Engineer: The target is the cobalamin biosynthesis protein CbiX from an unclassified Streptomyces.

Target sequence: MRLTLVAFASPDRAARPWLEPDYVADLLYGAARPEELVEHVSASCGPGHVIVGFHTRHAPTDTGVTAILTGLVERALSTRPELAAWSVPAKAL

Starting nanobody, numbered sequentially along the chain: QVQLQESGGGLVQAGGSLRLSCAASGSIPTIIVMGWYRQAPGKLRELVAAIIPGQPNKYADSVKGRFTISRDNAKNTVYLQMNSLKAEDTAVYYCNAIVLTDEFIKAYWGQGTQVTVSS

Here is the predicted structure of the unmutated complex.
């Protein structure tokens, strides 16, 4: 399994909302497509941010895996009105 | 600001062990993830291990069971214990800290330490 981290954050400076890890993991599993080769998702949630750990079946030589998983995260966020403003920072990880 | 200083790399025979250290200084409370990456010549940098809050430590499958990441909170130091080393483990190893500042998530990197595994 190849390990990839993807982060996303709330733009809300004042509230710094906390998400539940199981909610995030379930959302990401529900958004995942078979060709994205996701084996395991884990989420670490803090004030206004989430760190996601992906284990995928990608080969060590496969390129663009971070971009694929960033797309998965963005797609998942777009399905929930309360998360639509959250985003993956361009240079986070 | 976070500064990271790696140490502990070197030359070792296959099957041997090394322990890498990464001392963190500066704005320690803003660090939310610490990890180790490696890059072999001509290859992409890959995530090897990470300490993520509230979760078991994470490992790439290529190192599971052989490498162990750990943290000494008193010293603000993260370690990578590397056992049963293989030629494929030869790379520059980089310490990484993921920092939350205001509304940005930013990665800080150490200078890297060379690990060379001879067969």
């Amino acid at each position: 399994m190849r390990l990839t981290l993807v982060a996303f954050a709330s733009p809300d400076r004042a509230a710094r909302p906390w998400l539940e890890p199981d909610y995030v993991a379930d959302l990401l599993y529900g958004a995942a497509r078979p060709e994205e080769l996701v084996e395991h998702v884990s989420a670490s949630c803090g004030p206004g941010h989430v760190i996601v750990g992906f284990h995928t079946r990608h080969a060590p030589t496969d390129t663009g895996v971070t971009a694929i998983l960033t797309g998965l995260v963005e797609r998942a966020l777009s399905t929930r009105p309360e998360l639509a403003a959250w985003s993956v920072p361009a240079k986070a990880l | 600001q976070v500064q990271l200083q790696e140490s502990g790399g070197g030359l070792v025979q296959a099957g041997g062990s090394l322990r890498l250290s990464c001392a963190a200084s500066g704005s320690i409370p803003t660090i939310i993830v610490m990890g180790w990456y490696r890059q072999a010549p001509g290859k992409l940098r890959e995530l090897v291990a990470a300490i993520i809050p509230g979760q078991p430590n994470k490992y790439a499958d290529s190192v599971k069971g052989r490498f162990t990441i750990s943290r000494d909170n008193a010293k603000n130091t993260v370690y990578l214990q590397m056992n049963s080393l293989k030629a494929e483990d030869t790379a520059v190893y980089y310490c990484n800290a993921i920092v939350l500042t205001d509304e940005f998530i930013k990665a800080y990197w150490g200078q890297g330490t060379q690990v060379t595994v001879s067969s």

Analyst: All structures and outcomes here come from prediction, not from measurements of binding.

Engineer: Take p.Ala50Phe/p.Tyr59Trp/p.Ile105Ser. In CDR2, Ala50 grazes target Leu5 and Tyr59's backbone hydrogen-bonds to target His55. In CDR3, Ile105 lies against target Ala7, Ala9 and Ala92.

Analyst: Predicted affinity decreases sharply, and no reliable pose emerges. Serine may leave the alanine patch uncovered, or the larger rings may crowd the interface.

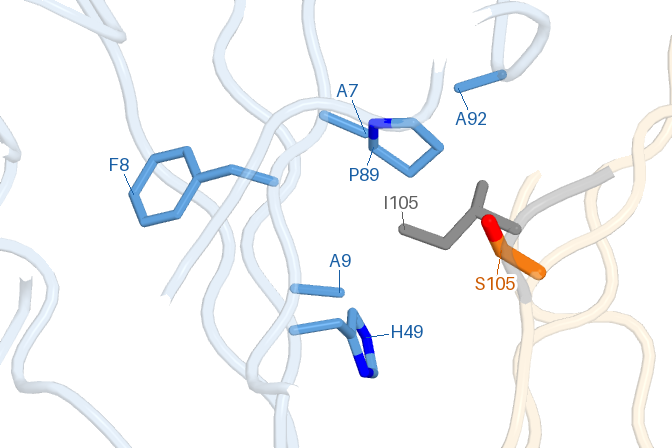
p.Ile105Ser overlaid on the earlier pose near target Ala7, Ala9 and Ala92, with the old side chain gray, the new orange and target residues blue. Throughout, dashed lines are the polar contacts of just the one model drawn; the discussion ignores those that don't recur across predictions.

Engineer: What about p.Lys58Ile? This CDR2 lysine rests on target Leu3 and hydrogen-bonds to target Ser42.

Analyst: The modelled interaction gets weaker, and the placement is uncertain. Isoleucine lacks the amino group and branches close to the backbone; either could matter.

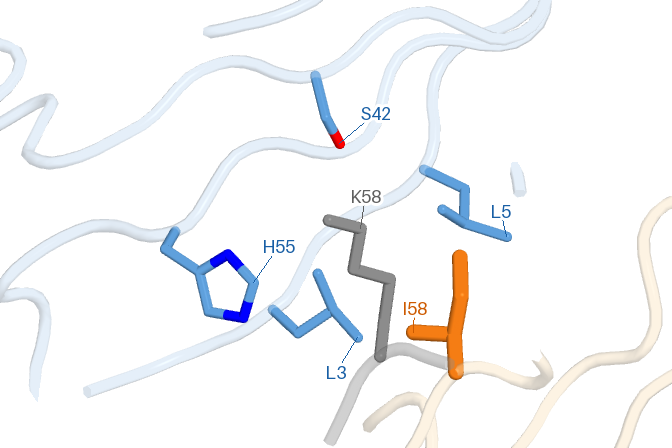
p.Lys58Ile beside target Leu3 and Ser42.

Engineer: And p.Ile32Tyr/p.Ile52Pro? Ile32 in CDR1 sits against target His49 and Ile51, while Ile52 in CDR2 brushes target Leu5, Ser44 and Ile51.

Analyst: This mutant is predicted to bind far more weakly, with no dependable pose. Tyrosine might be too bulky, or proline might distort CDR2.

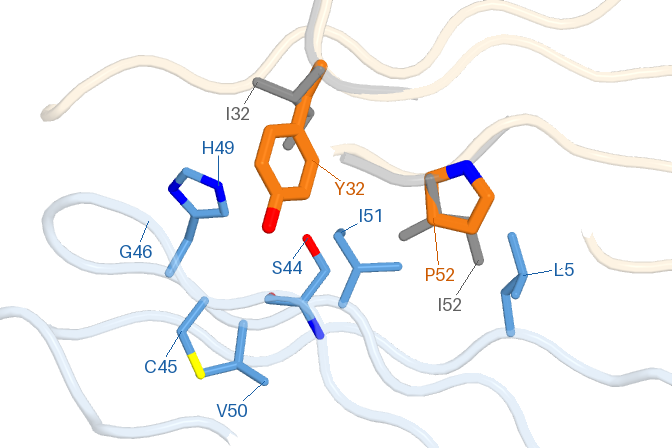
p.Ile32Tyr/p.Ile52Pro superimposed on the earlier pose near target Ser44, His49 and Ile51.

Engineer: How does p.Leu100Gln fare? That CDR3 leucine leans on target His49.

Analyst: It is computed to be strongly unfavorable, leaving the docking unclear. Since the mutation stands alone, it suggests that the histidine ring prefers a hydrophobic neighbor to a polar amide.

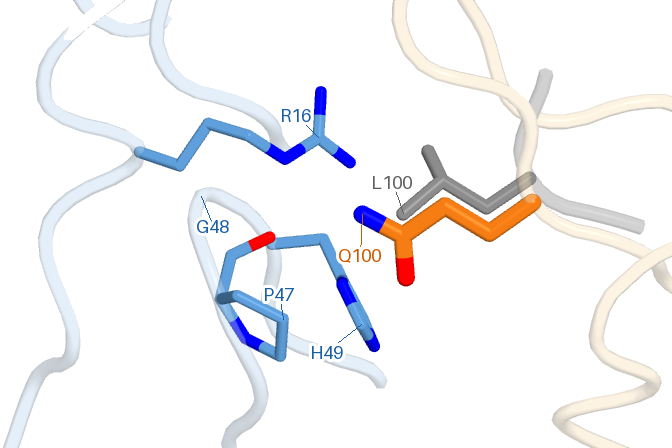
p.Leu100Gln overlaid on the earlier pose beside target Gly48 and His49.

Engineer: Consider p.Tyr59Phe/p.Asp102Gly. Tyr59 has its backbone bond to target His55, and Asp102 in CDR3 just reaches target Arg16.

Analyst: Predicted affinity decreases steeply, without a trustworthy pose. The old contacts hardly explain it, since phenylalanine offers the same backbone. Glycine could loosen CDR3.

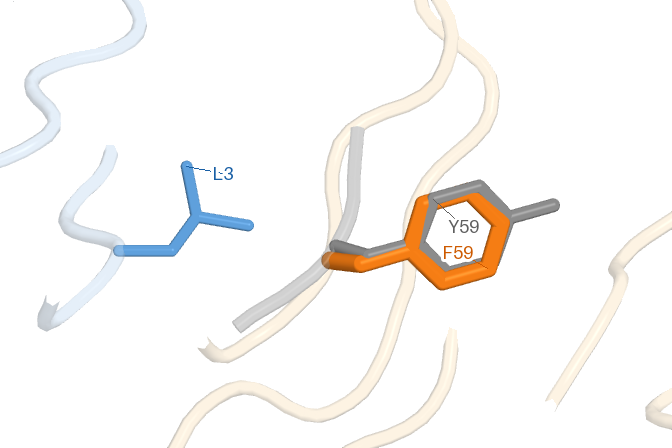
p.Tyr59Phe placed on the earlier pose near target Leu3.

Engineer: What happens with p.Ile32Val, at the contact with target His49 and Ile51?

Analyst: The mutant is predicted to bind more weakly, and its position is unresolved. Valine is one carbon smaller, so it may fill that spot less completely.

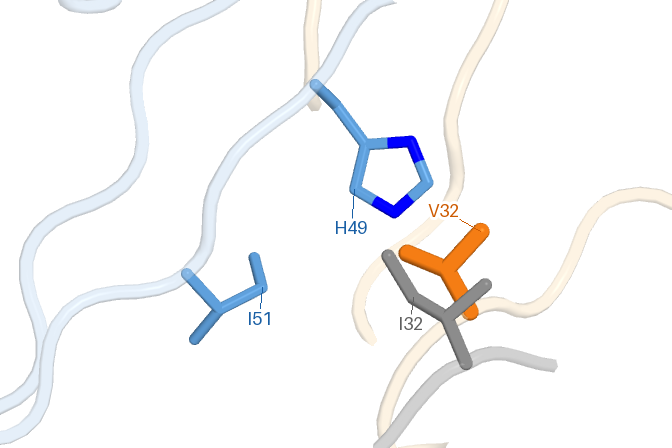
p.Ile32Val beside target His49 and Ile51.

Engineer: Next is p.Pro53Ala/p.Glu103Ile. Pro53 in CDR2 makes a backbone hydrogen bond to target Ser44, and Glu103 in CDR3 skims target Arg13.

Analyst: The modelled interaction gets much weaker, with no credible pose. Proline may hold CDR2 in shape, or isoleucine may suit the charged target loop poorly. The pair doesn't tell us which.

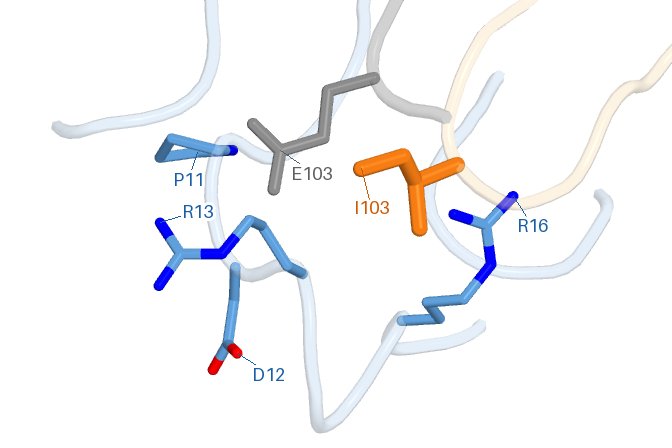
p.Glu103Ile overlaid on the earlier pose near target Asp12, Arg13 and Arg16.

Engineer: And p.Ile32Met, again facing target His49 and Ile51?

Analyst: That is computed to be unfavorable, and the docking is uncertain. Methionine and valine are both hydrophobic, so isoleucine's particular shape seems to count.

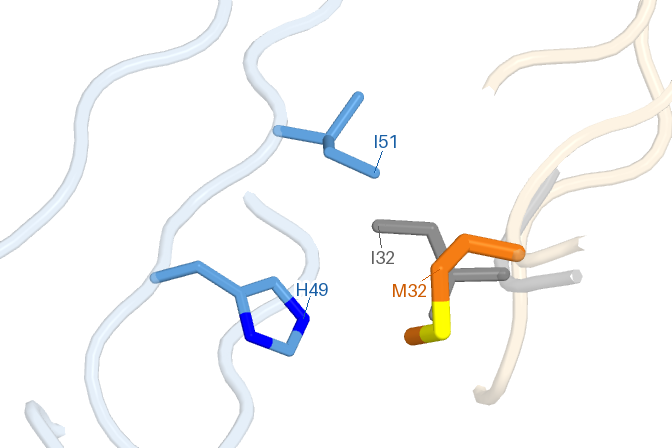
p.Ile32Met beside target His49 and Ile51.

Engineer: Take p.Gln55Ser/p.Lys58Leu/p.Glu103Gly. Gln55 in CDR2 hydrogen-bonds to target Ser42 and the Ala43 backbone, and rests on Ser44. Lys58 contacts target Leu3 and Ser42, and Glu103 grazes target Arg13.

Analyst: Predicted affinity increases, making this the best design so far. Ser55 hydrogen-bonds to target Ser44, where binder Ile52 now packs too. Leu58 keeps the contact with target Leu3, and Gly103 brushes target Ser10, Pro11 and Arg13. A shorter residue 55 may let CDR2 settle closer, though no mutation is isolated. Lysine's hydrogen bond is dispensable here, so isoleucine's earlier trouble may have been shape.

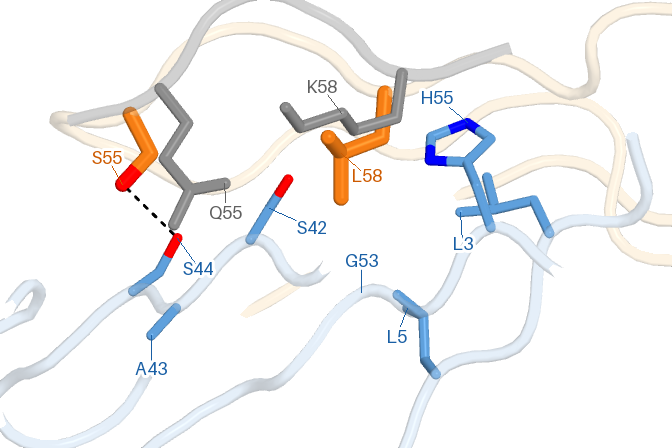
p.Gln55Ser/p.Lys58Leu near target Leu3, Ser42 and Ser44.

Engineer: On that design, what about p.Tyr59Gln/p.Gly103Leu? Tyr59's backbone bonds to target His55, and Gly103 lightly touches target Ser10, Pro11 and Arg13.

Analyst: The modelled interaction gets weaker. Gln59 loses the bond and only skims target Leu3 and His55, while Leu103 just reaches target Arg13. Tyrosine's side chain may help position its backbone, or leucine may restrict CDR3.

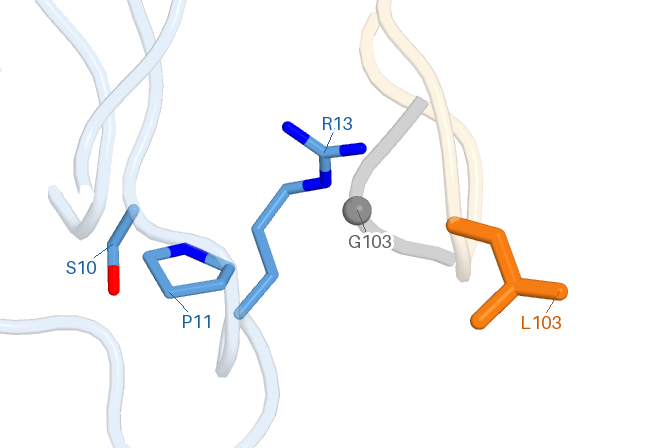
p.Gly103Leu near target Ser10, Pro11 and Arg13.

Engineer: How about p.Val33Trp/p.Tyr59Phe? Val33 in CDR1 sits against target Ile51, and Tyr59 bonds to target His55.

Analyst: Predicted affinity decreases greatly, and no convincing pose is found. Tryptophan could overfill valine's space, although the lost tyrosine hydroxyl may also contribute.

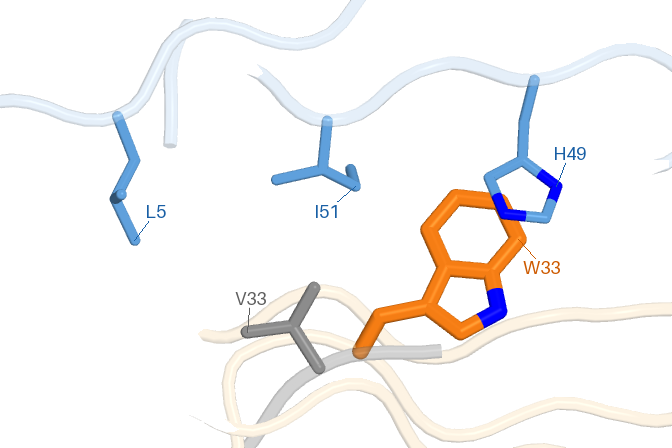
p.Val33Trp near target Leu5, His49 and Ile51.

Engineer: Then p.Tyr59Ser/p.Asp102Ala/p.Gly103Tyr. Tyr59 bonds to target His55. Asp102 now forms a salt bridge with target Arg13, which Gly103 grazes.

Analyst: The combination is computed to be highly unfavorable, and the pose is unreliable. Alanine cannot pair with arginine, which offers one explanation, but either other mutation could share responsibility.

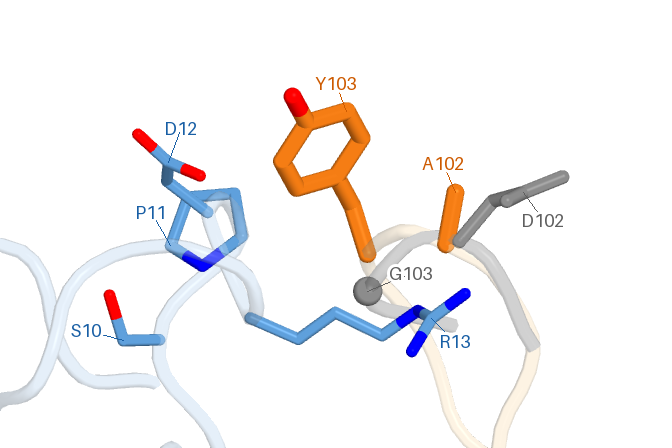
p.Asp102Ala/p.Gly103Tyr superimposed on the earlier pose near target Pro11, Asp12 and Arg13.

Engineer: What of p.Ile32Glu/p.Ser55Asp/p.Tyr59Leu? Ile32 covers target His49 and Ile51, Ser55 bonds to target Ser44, and Tyr59 to target His55.

Analyst: It is predicted to bind much more weakly, with no settled placement. Burying a carboxylate against target Ile51 would probably be costly, though that effect isn't separated from the others.

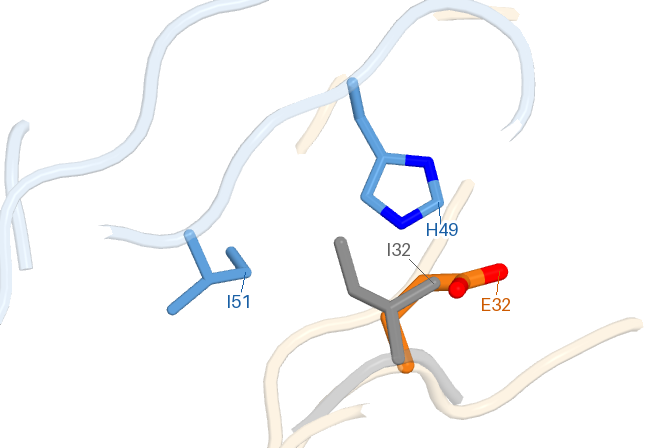
p.Ile32Glu overlaid on the earlier pose beside target His49 and Ile51.

Engineer: And p.Ala107Glu? This CDR3 alanine has no lasting contact with the target.

Analyst: The modelled interaction gets much stronger, and this becomes the best design so far. Glu107 forms a salt bridge with target Lys91. Binder Ile105 gains a backbone-to-backbone hydrogen bond with target Ala92, and binder Lys106 rests on that alanine. Ile98 lets go of target Leu93, and Ile105 of target Ala9. The charge pair plausibly anchors CDR3 along the target's C-terminal stretch, outweighing those losses.

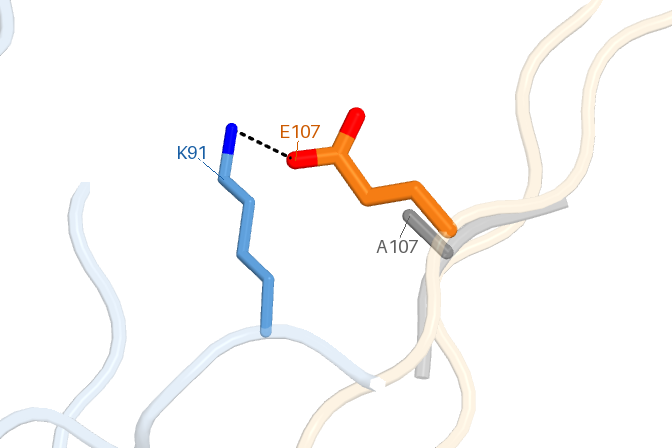
p.Ala107Glu beside target Lys91.

Engineer: With that carried forward, take p.Ile32Pro/p.Ile105Val. Ile32 meets target His49 and Ile51. Ile105 lies on target Ala7 and Pro89, with its backbone bond to Ala92.

Analyst: Predicted affinity decreases. Pro32 makes no steady contact, and Val105 retains only target Pro89. Binder Ile52 also leaves target Ser44 and Ile51. Leu58 picks up target Ser42 and Leu100 picks up target Ile51, but these apparently don't make up for the lost packing.

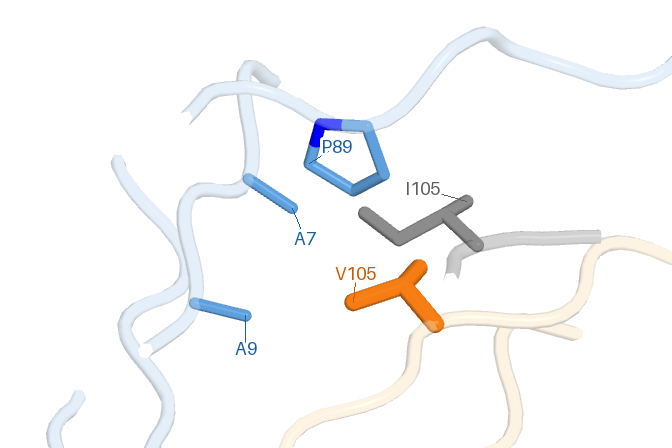
p.Ile105Val near target Ala7, Ala9 and Pro89.

Engineer: What about p.Tyr59Asn/p.Leu100Phe/p.Asp102Leu? Tyr59 bonds to target His55, Leu100 rests on target Ala9 and His49, and Asp102 pairs with target Arg13.

Analyst: This mutant is predicted to bind far more weakly. Asn59 keeps the backbone bond and Phe100 adds target Gly48, but Leu102 only brushes target Arg13. Binder Ser55 trades target Ser44 for the Ala43 backbone, while Pro53's backbone bonds to target Ser44. The lost salt bridge is a plausible cause, though the missing tyrosine ring could matter too.

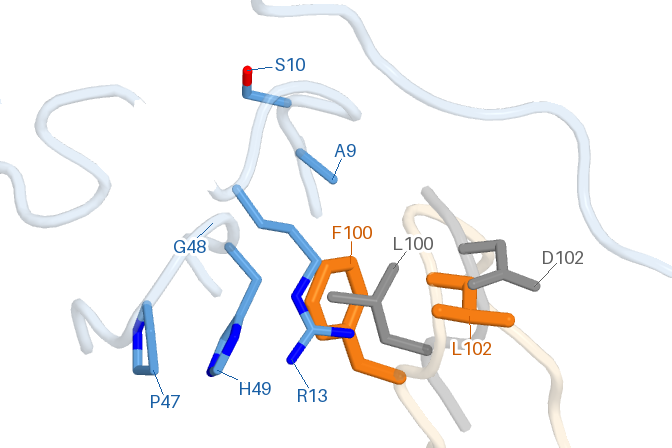
p.Leu100Phe/p.Asp102Leu near target Ala9, Arg13 and His49.

Engineer: And p.Leu100Phe/p.Lys106Asp? Leu100 touches target Ala9 and His49, and Lys106 in CDR3 lies against target Ala92.

Analyst: The pair is computed to be favorable and gives the best design so far. Phe100 spreads across target Ala9, Gly48 and His49. Asp106 takes over the salt bridge to target Lys91 from Glu107. Binder Ile105 regains target Ala9 but loses its backbone bond to Ala92. Broader packing and an acid replacing a positive charge near the target's lysine could each help. Phenylalanine's presence here also suggests that the previous mutant suffered mainly from its other mutations.

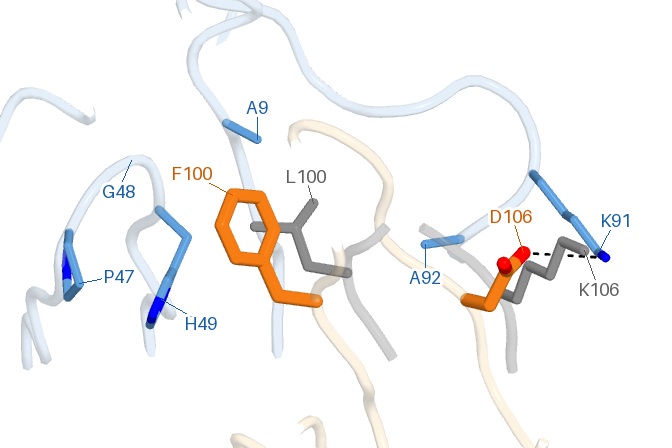
p.Leu100Phe/p.Lys106Asp near target Ala9, His49 and Lys91.

Engineer: From there, what does p.Met34Val do? This CDR1 methionine has no persistent target contact.

Analyst: Predicted affinity is essentially unchanged, so methionine stays. Valine doesn't engage the target either, which probably explains it. Framework Leu44 gains a contact with target Thr61, without evident benefit.

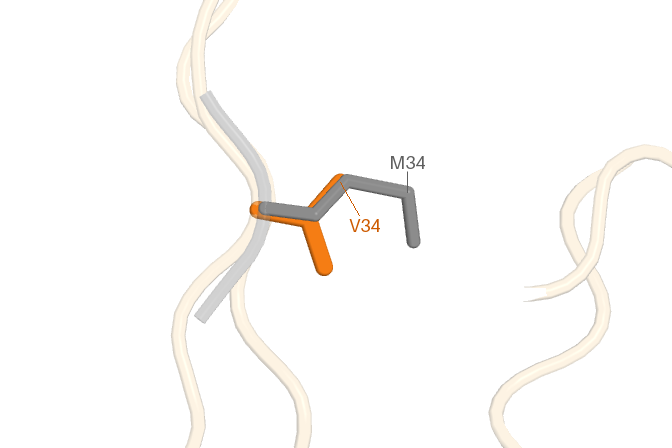
p.Met34Val, with no target residue close enough to draw.

Engineer: And p.Ile98Leu? Ile98 in CDR3 now only skims target Leu5 and Ile51.

Analyst: The modelled interaction stays about the same, and isoleucine is kept. Leu98 just grazes target Ile51. A similar side chain at such a light contact probably changes little.

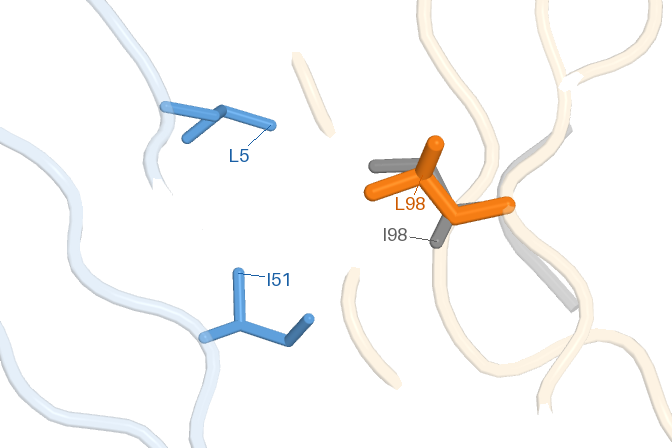
p.Ile98Leu near target Leu5 and Ile51.

Engineer: Which design is best overall?

Analyst: The one carrying p.Gln55Ser/p.Lys58Leu/p.Leu100Phe/p.Glu103Gly/p.Lys106Asp/p.Ala107Glu. It has a confidently modelled interface and is predicted to bind far more tightly than the start.

Final sequence: QVQLQESGGGLVQAGGSLRLSCAASGSIPTIIVMGWYRQAPGKLRELVAAIIPGSPNLYADSVKGRFTISRDNAKNTVYLQMNSLKAEDTAVYYCNAIVFTDGFIDEYWGQGTQVTVSS

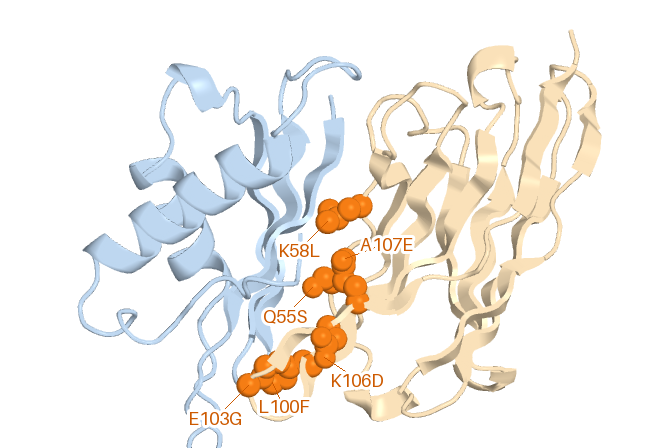
The whole final complex, with the target pale blue, the binder pale orange and side chains that differ from the start as orange spheres.

Engineer: So what does this target want from a binder?

Analyst: The predictions favor close hydrophobic packing across its strands, with acidic partners for its basic residues. Binder Ile32, Val33 and Ile52 cover target Ile51, Leu47 and Leu58 cover target Leu3, and Ile105 lies on target Ala7, Ala9 and Pro89. Position 100 suits leucine or phenylalanine against target His49.

An acid at binder position 106 or 107 pairs with target Lys91, and adding Glu107 gives the clearest single predicted gain. Asp102 is worth keeping near target Arg13, although it ends up packing there rather than forming a salt bridge. Binder Ser55 hydrogen-bonds to target Ser44, Tyr59's backbone to target His55, and framework Asp61 to target Met1.

The predictions argue against replacing Ile32, even conservatively, and against isoleucine at 58 or glutamine at 100. Every mutant that replaces Tyr59 or Asp102, shrinks Ile105 or puts a large residue at 103 also has lower predicted affinity, but those mutations always come with others, so the warnings are less certain.